# Designing an antibody Fv against a Waltera sugar epimerase/dehydratase

An aspartate in a target loop, met by both CDR-H1 and CDR-H3, is the landmark of this largely acidic site. The target is a nucleoside-diphosphate sugar epimerase/dehydratase from Waltera, possibly just one domain of it.

Target sequence: MYNGVYTIEQYAYMHDTLMKWLKNKINGKSLGQRLLEMDISKVAIYGANELGKMVYNDIKESDVRVECFVDKNADKYSSSAEEIPVIKPSEISLLEKESYVLITPEYYFYEILTDLREKGITQERIISLAMIV

Starting Fv: VH: DVQLQESGPSLVKPSQTLSLTCSVTGDSITKYQSSWIRKFPGNRLEYMGYVSHSGKTFYNPSLKSRISITRDTSKNQYYLDLNSVTTEDTATYYCANRKPYYWGQGTLVTVSA VL: DIVLTQSPATLSVTPGNSVSLSCRASQSVYKYLHWYQQKSHESPRLLIKYATELVSGIPSRFSGSGSGTDFTLSINSVETEDFGMYFCQQDRTDLYTFGGGTKLEIK

All structures and outcomes here come from computational predictions of the interface, not from measurements. Numbering is sequential along each chain, without an antibody scheme.

That aspartate is Asp63. Nearby, VH reaches target Leu36 and Asp39, while VL covers target Lys60, Arg65 to Glu67, and Glu83 to Pro85. Each design is built on and compared with the reference, meaning the best design so far, initially the starting Fv.

## 1. VH Tyr32Ile and His53Gly

Together, VH Tyr32Ile and His53Gly are predicted to leave the Fv binding less tightly. VH position 32 only grazes target Asp63 with either side chain. VH His53 rests against target Leu36 and hydrogen bonds to its backbone, whereas glycine makes no lasting contact. That uncompensated loss may explain the result, but the two effects cannot be separated.

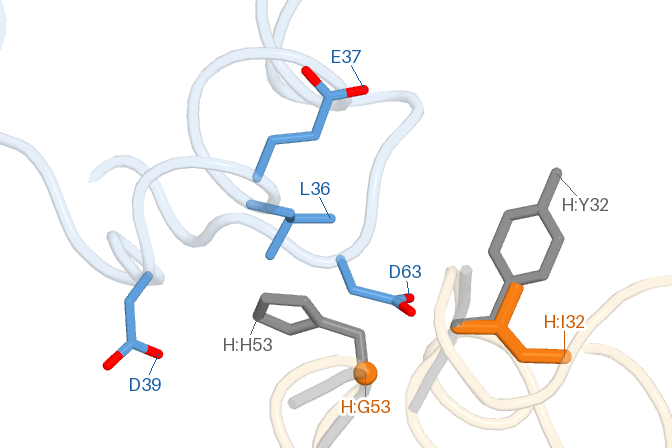
VH Tyr32Ile and His53Gly, with old side chains gray, new ones orange, and target Leu36, Glu37, Asp39 and Asp63 blue. Throughout, dashed lines are the polar contacts of just the one model drawn; a bond that most other predictions lack is treated as absent in the text.

## 2. VH Gln33Arg

VH Gln33Arg leaves the predicted association about the same, so the reference stands. Arginine keeps glutamine's contact and backbone hydrogen bond with target Asp63, but gains no salt bridge and brings its charge near target Arg65. Elsewhere, the hydrogen bond from VH Ser54 to target Asp39 is among the contacts lost.

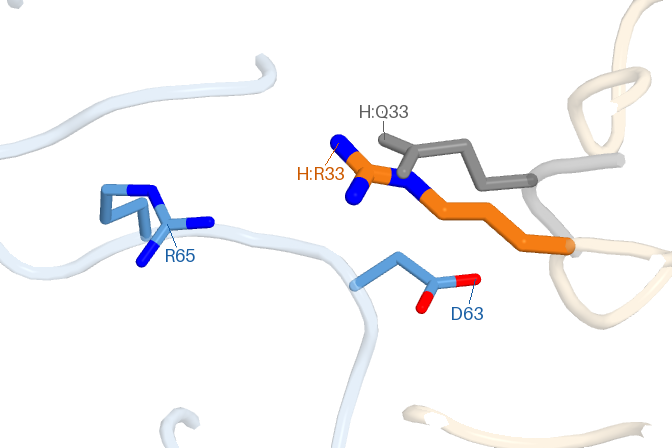
VH Gln33Arg beside target Asp63 and Arg65.

## 3. VL Asp91Tyr

VL Asp91Tyr makes the Fv a far poorer predicted binder than the reference. The aspartate only brushes target Arg65, yet with tyrosine the complex cannot be modelled reliably. So slight a contact does not explain this, although a bulky ring might disturb CDR-L3.

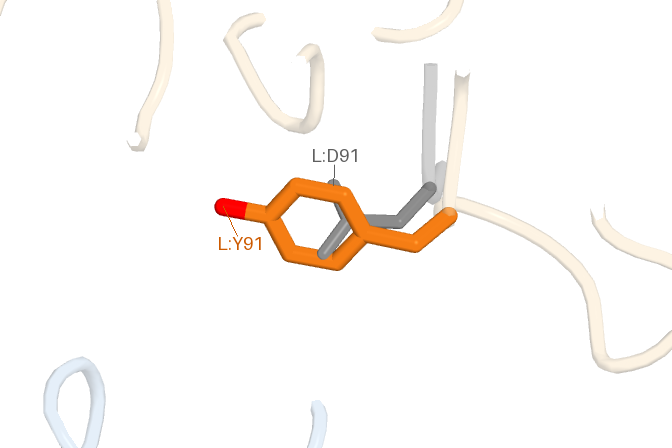
VL Asp91Tyr, with no target residue close enough to draw.

## 4. VL Arg92Pro

With VL Arg92Pro in place, the target is expected to be engaged far worse. The arginine makes a backbone hydrogen bond with target Arg65 and also bonds to the backbone of target Glu67. The variant has no dependable placement. Proline lacks an amide hydrogen and restricts the main chain, so it plausibly disrupts this arrangement.

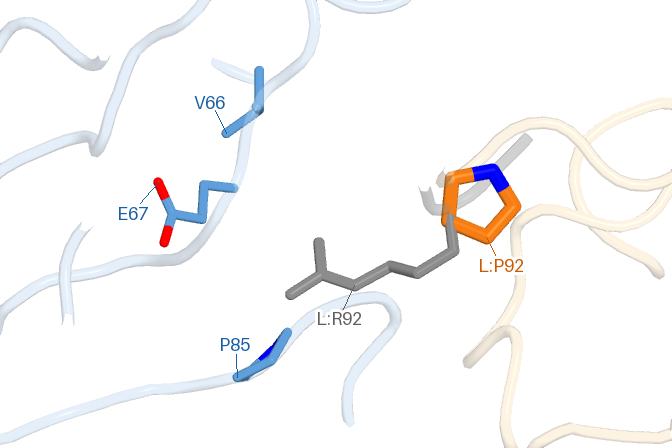
VL Arg92Pro near target Val66, Glu67 and Pro85.

## 5. VL Arg92Tyr and Thr93Asp

VL Arg92Tyr with Thr93Asp is predicted to leave the Fv binding far less tightly, and no trustworthy complex emerges. The pair removes the arginine that bonds to target Arg65 and Glu67, along with a threonine that skims Arg65. Losing arginine may be the problem shared with design 4, though the added acid could also contribute.

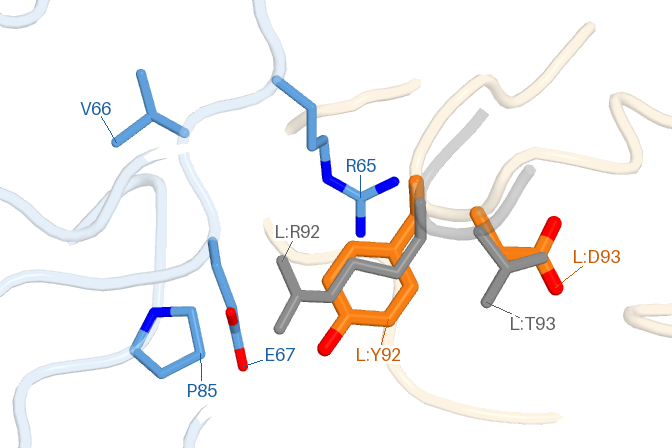
VL Arg92Tyr and Thr93Asp with target Arg65, Val66, Glu67 and Pro85.

## 6. VH Gln33Leu and His53Gly

VH Gln33Leu and His53Gly greatly strengthen the predicted association, and both enter the reference. Leucine keeps the backbone hydrogen bond to target Asp63 and nestles against target Leu36, Ser41 and Asp63. Glycine gives up histidine's hold on Leu36, so leucine may be taking over that nonpolar surface, although neither substitution is tested alone. VH Lys56 also gains contact with target Asp39, and VH Lys99 with target Lys60 and Ser62.

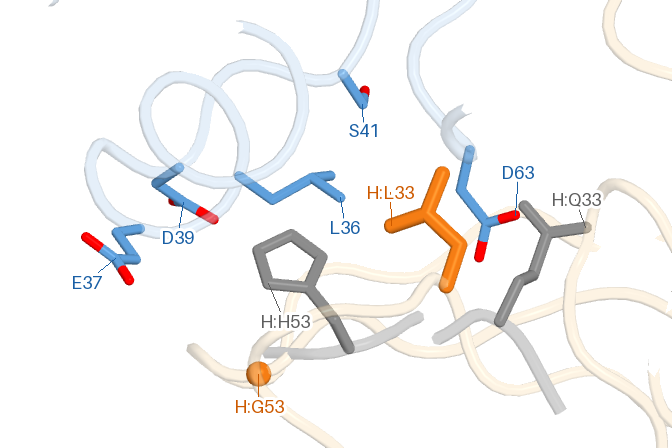
VH Gln33Leu and His53Gly among target Leu36, Glu37, Asp39, Ser41 and Asp63.

## 7. VH Arg98Tyr and Tyr101Phe

VH Arg98Tyr with Tyr101Phe gives a roughly equivalent predicted binder, and neither is kept. VH Tyr98 retains the backbone hydrogen bond to target Asp63, removes a like charge near target Arg65, and adds hydrogen bonds to target Glu61. VH Phe101 loses a faint contact with Glu61. The new bonds bring no net benefit in this pairing.

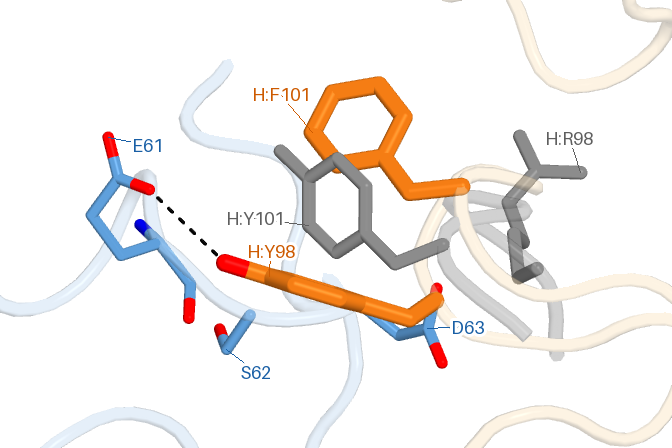
VH Arg98Tyr and Tyr101Phe by target Glu61, Ser62 and Asp63, with the old binder laid onto the new pose.

## 8. VH Leu33Arg and VL Glu53His

With VH Leu33Arg and VL Glu53His, modelled engagement is far worse than for the reference. The pair removes both the leucine lying against target Leu36 and Ser41 and the glutamate that forms a salt bridge with target Lys60. Either loss could matter, and the new complex is too uncertain to interpret.

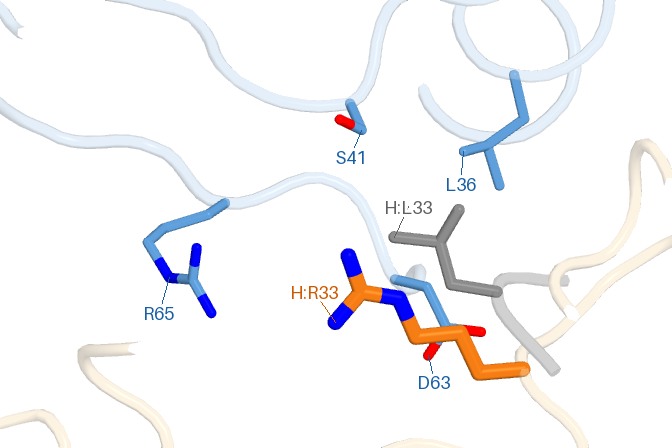
VH Leu33Arg with target Leu36, Ser41, Asp63 and Arg65.

## 9. VH Pro100Leu

VH Pro100Leu is expected to leave the Fv binding about as tightly, so proline stays. Neither residue contacts the target consistently. VH Leu33 loses touch with target Leu36, and VH Lys99 loses hydrogen bonds to the backbone of target Lys60 and Ser62, without an evident cost.

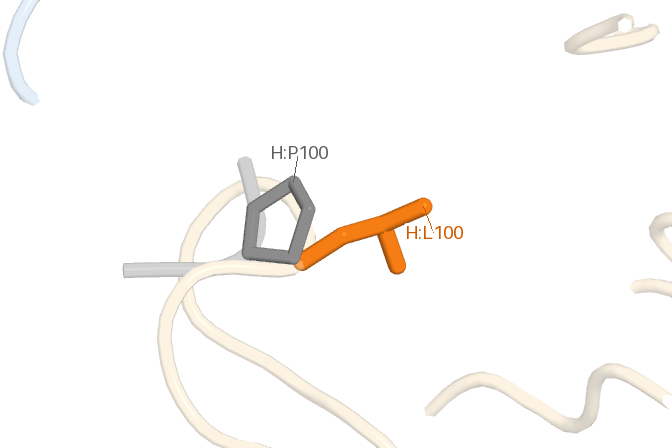
VH Pro100Leu, with no target residue near enough to show.

## 10. VH Tyr101Arg

VH Tyr101Arg strengthens the computed association and is carried forward. Tyrosine just reaches target Glu61, while arginine has no stable partner, so direct contacts do not explain the gain. Positive charge may suit the acidic surface at a distance, or the loop may adjust: VH Asn97 now touches target Asp63, although VH Lys99 loses its bond to the backbone of target Ser62.

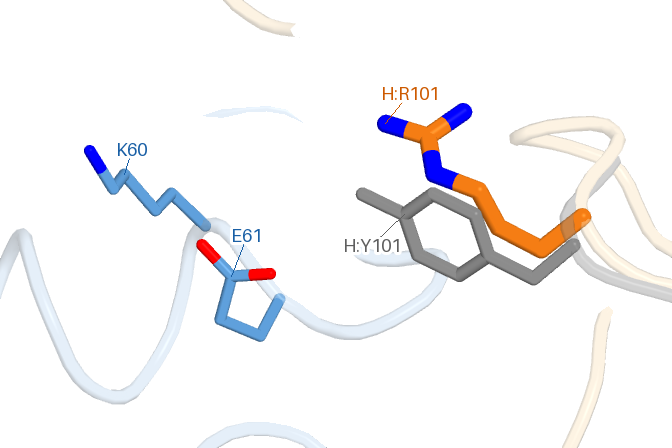
VH Tyr101Arg with target Lys60 and Glu61.

## 11. VH Leu33Thr

Relative to the reference, VH Leu33Thr makes a far poorer predicted binder. Leucine sits against target Leu36 and Asp63, whereas the threonine variant cannot be placed with confidence. Threonine is shorter, more polar and branched near the backbone, so it probably cannot fill the same space.

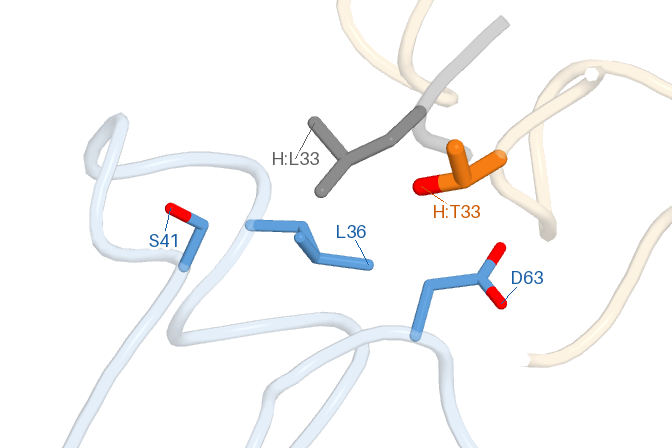
VH Leu33Thr beside target Leu36, Ser41 and Asp63.

## 12. VL Tyr32Gln

With VL Tyr32Gln in place, the target is predicted to be engaged better, and this design becomes the reference. Glutamine stays against target Ile84 but gives up tyrosine's hydrogen bond to the backbone of target Val66. Meanwhile, VL Tyr30 regains contact with Ile84, VL Lys31 recovers its main-chain bond with target Glu83, and VL Tyr50 also meets Glu83. The slimmer side chain may let its neighbours settle closer.

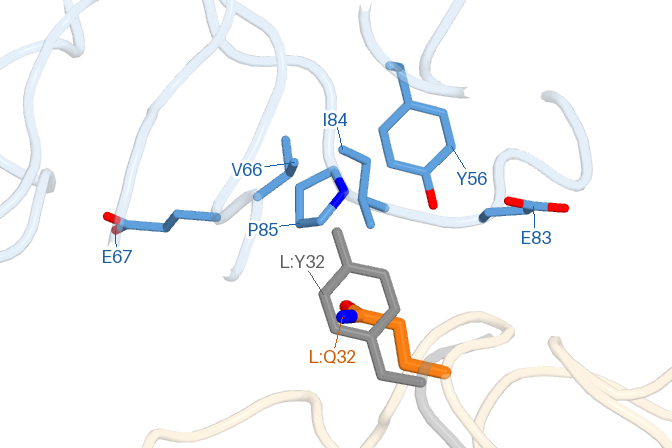
VL Tyr32Gln among target Tyr56, Val66, Glu67, Glu83, Ile84 and Pro85.

## 13. VH Lys56Ser and VL Tyr30Phe

VH Lys56Ser with VL Tyr30Phe leaves predicted binding about as tight, and neither is adopted. Serine replaces the salt bridge to target Asp39 with a hydrogen bond. Phenylalanine still covers target Ile84 and Pro85 and adds target Ser79, while VH Tyr50 gains a hydrogen bond to target Ser41. Gains and losses may cancel.

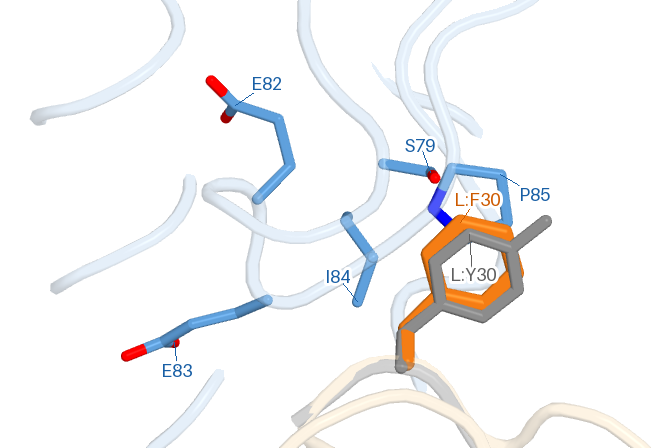
VL Tyr30Phe near target Ser79, Glu82, Glu83, Ile84 and Pro85.

## 14. VH Ser54Lys and VL Tyr50Gln

VH Ser54Lys and VL Tyr50Gln do not appreciably alter the modelled association, so the reference is retained. Lysine trades serine's hydrogen bond with target Asp39 for one to the backbone of target Glu37, and VH Lys56 loses its salt bridge to Asp39. Glutamine lets go of target Lys60 but hydrogen bonds to target Tyr56 and Glu83. This looks like an even exchange of polar partners.

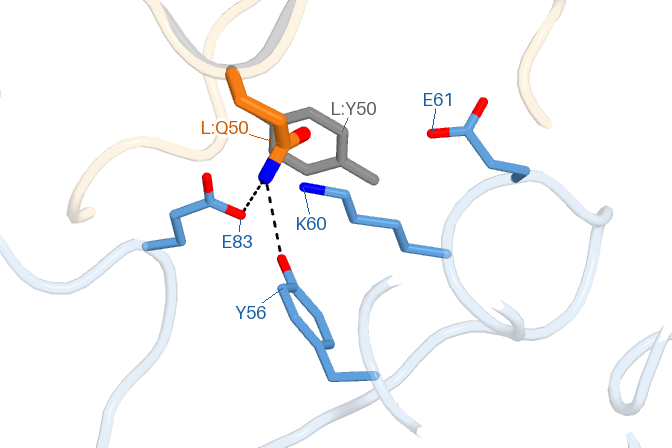
VL Tyr50Gln with target Tyr56, Lys60, Glu61 and Glu83.

## 15. VH Leu33Arg

VH Leu33Arg alone makes a poorer predicted binder, so leucine stays. Arginine preserves the contacts with target Asp63 but not those with target Leu36 and Ser41, and VH Asn97 loses its hold on Asp63. As arginine only matches glutamine in design 2, leucine's nonpolar fit appears to offer something both lack.

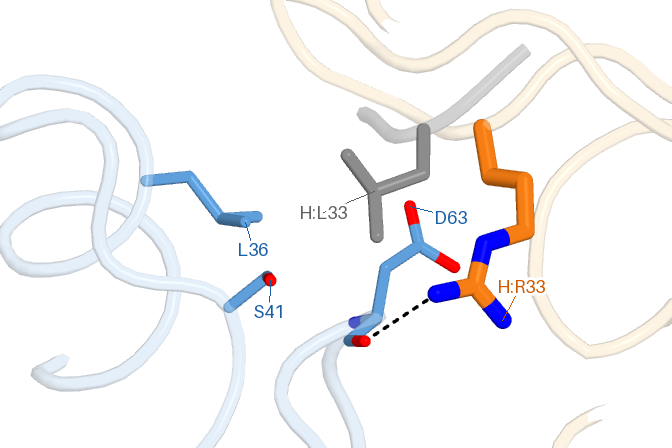
VH Leu33Arg beside target Leu36, Ser41 and Asp63.

## What this target wants from a binder

The best overall is design 12, which carries VH Gln33Leu, His53Gly and Tyr101Arg with VL Tyr32Gln. It is predicted to bind far better than the starting Fv, with a confidently modelled interface.

Final Fv: VH: DVQLQESGPSLVKPSQTLSLTCSVTGDSITKYLSSWIRKFPGNRLEYMGYVSGSGKTFYNPSLKSRISITRDTSKNQYYLDLNSVTTEDTATYYCANRKPRYWGQGTLVTVSA VL: DIVLTQSPATLSVTPGNSVSLSCRASQSVYKQLHWYQQKSHESPRLLIKYATELVSGIPSRFSGSGSGTDFTLSINSVETEDFGMYFCQQDRTDLYTFGGGTKLEIK

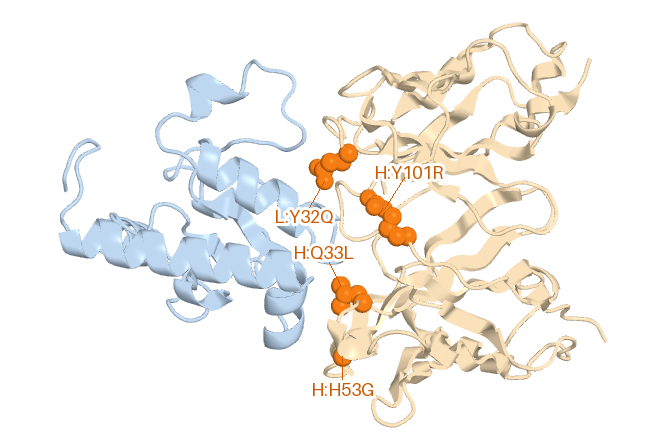
The whole final complex, with the target pale blue, the binder pale orange, and side chains that differ from the start as orange spheres.

In VH, the predictions favor a nonpolar leucine at position 33, against target Leu36, Ser41 and Asp63, while VH Asn97, Arg98 and Lys99 hydrogen bond to that aspartate. They prefer arginine to tyrosine at VH 101, even without a direct partner. VH 54 and 56, facing target Asp39, accept other polar side chains in the pairs tested.

In VL, they favor glutamine over tyrosine at position 32, with either tyrosine or phenylalanine at VL 30 covering target Ile84 and Pro85. The favored design keeps VL Arg92 along the target backbone, plus salt bridges from VL Lys49 to target Glu61, VL Glu53 to target Lys60, and VL Asp94 to target Lys42 and Arg65.

The predictions argue against threonine or arginine in place of VH Leu33, tyrosine at VL 91, and the tested replacements of VL Arg92. Although the site is acidic, they favor added positive charge only selectively, and not at the expense of a good nonpolar fit.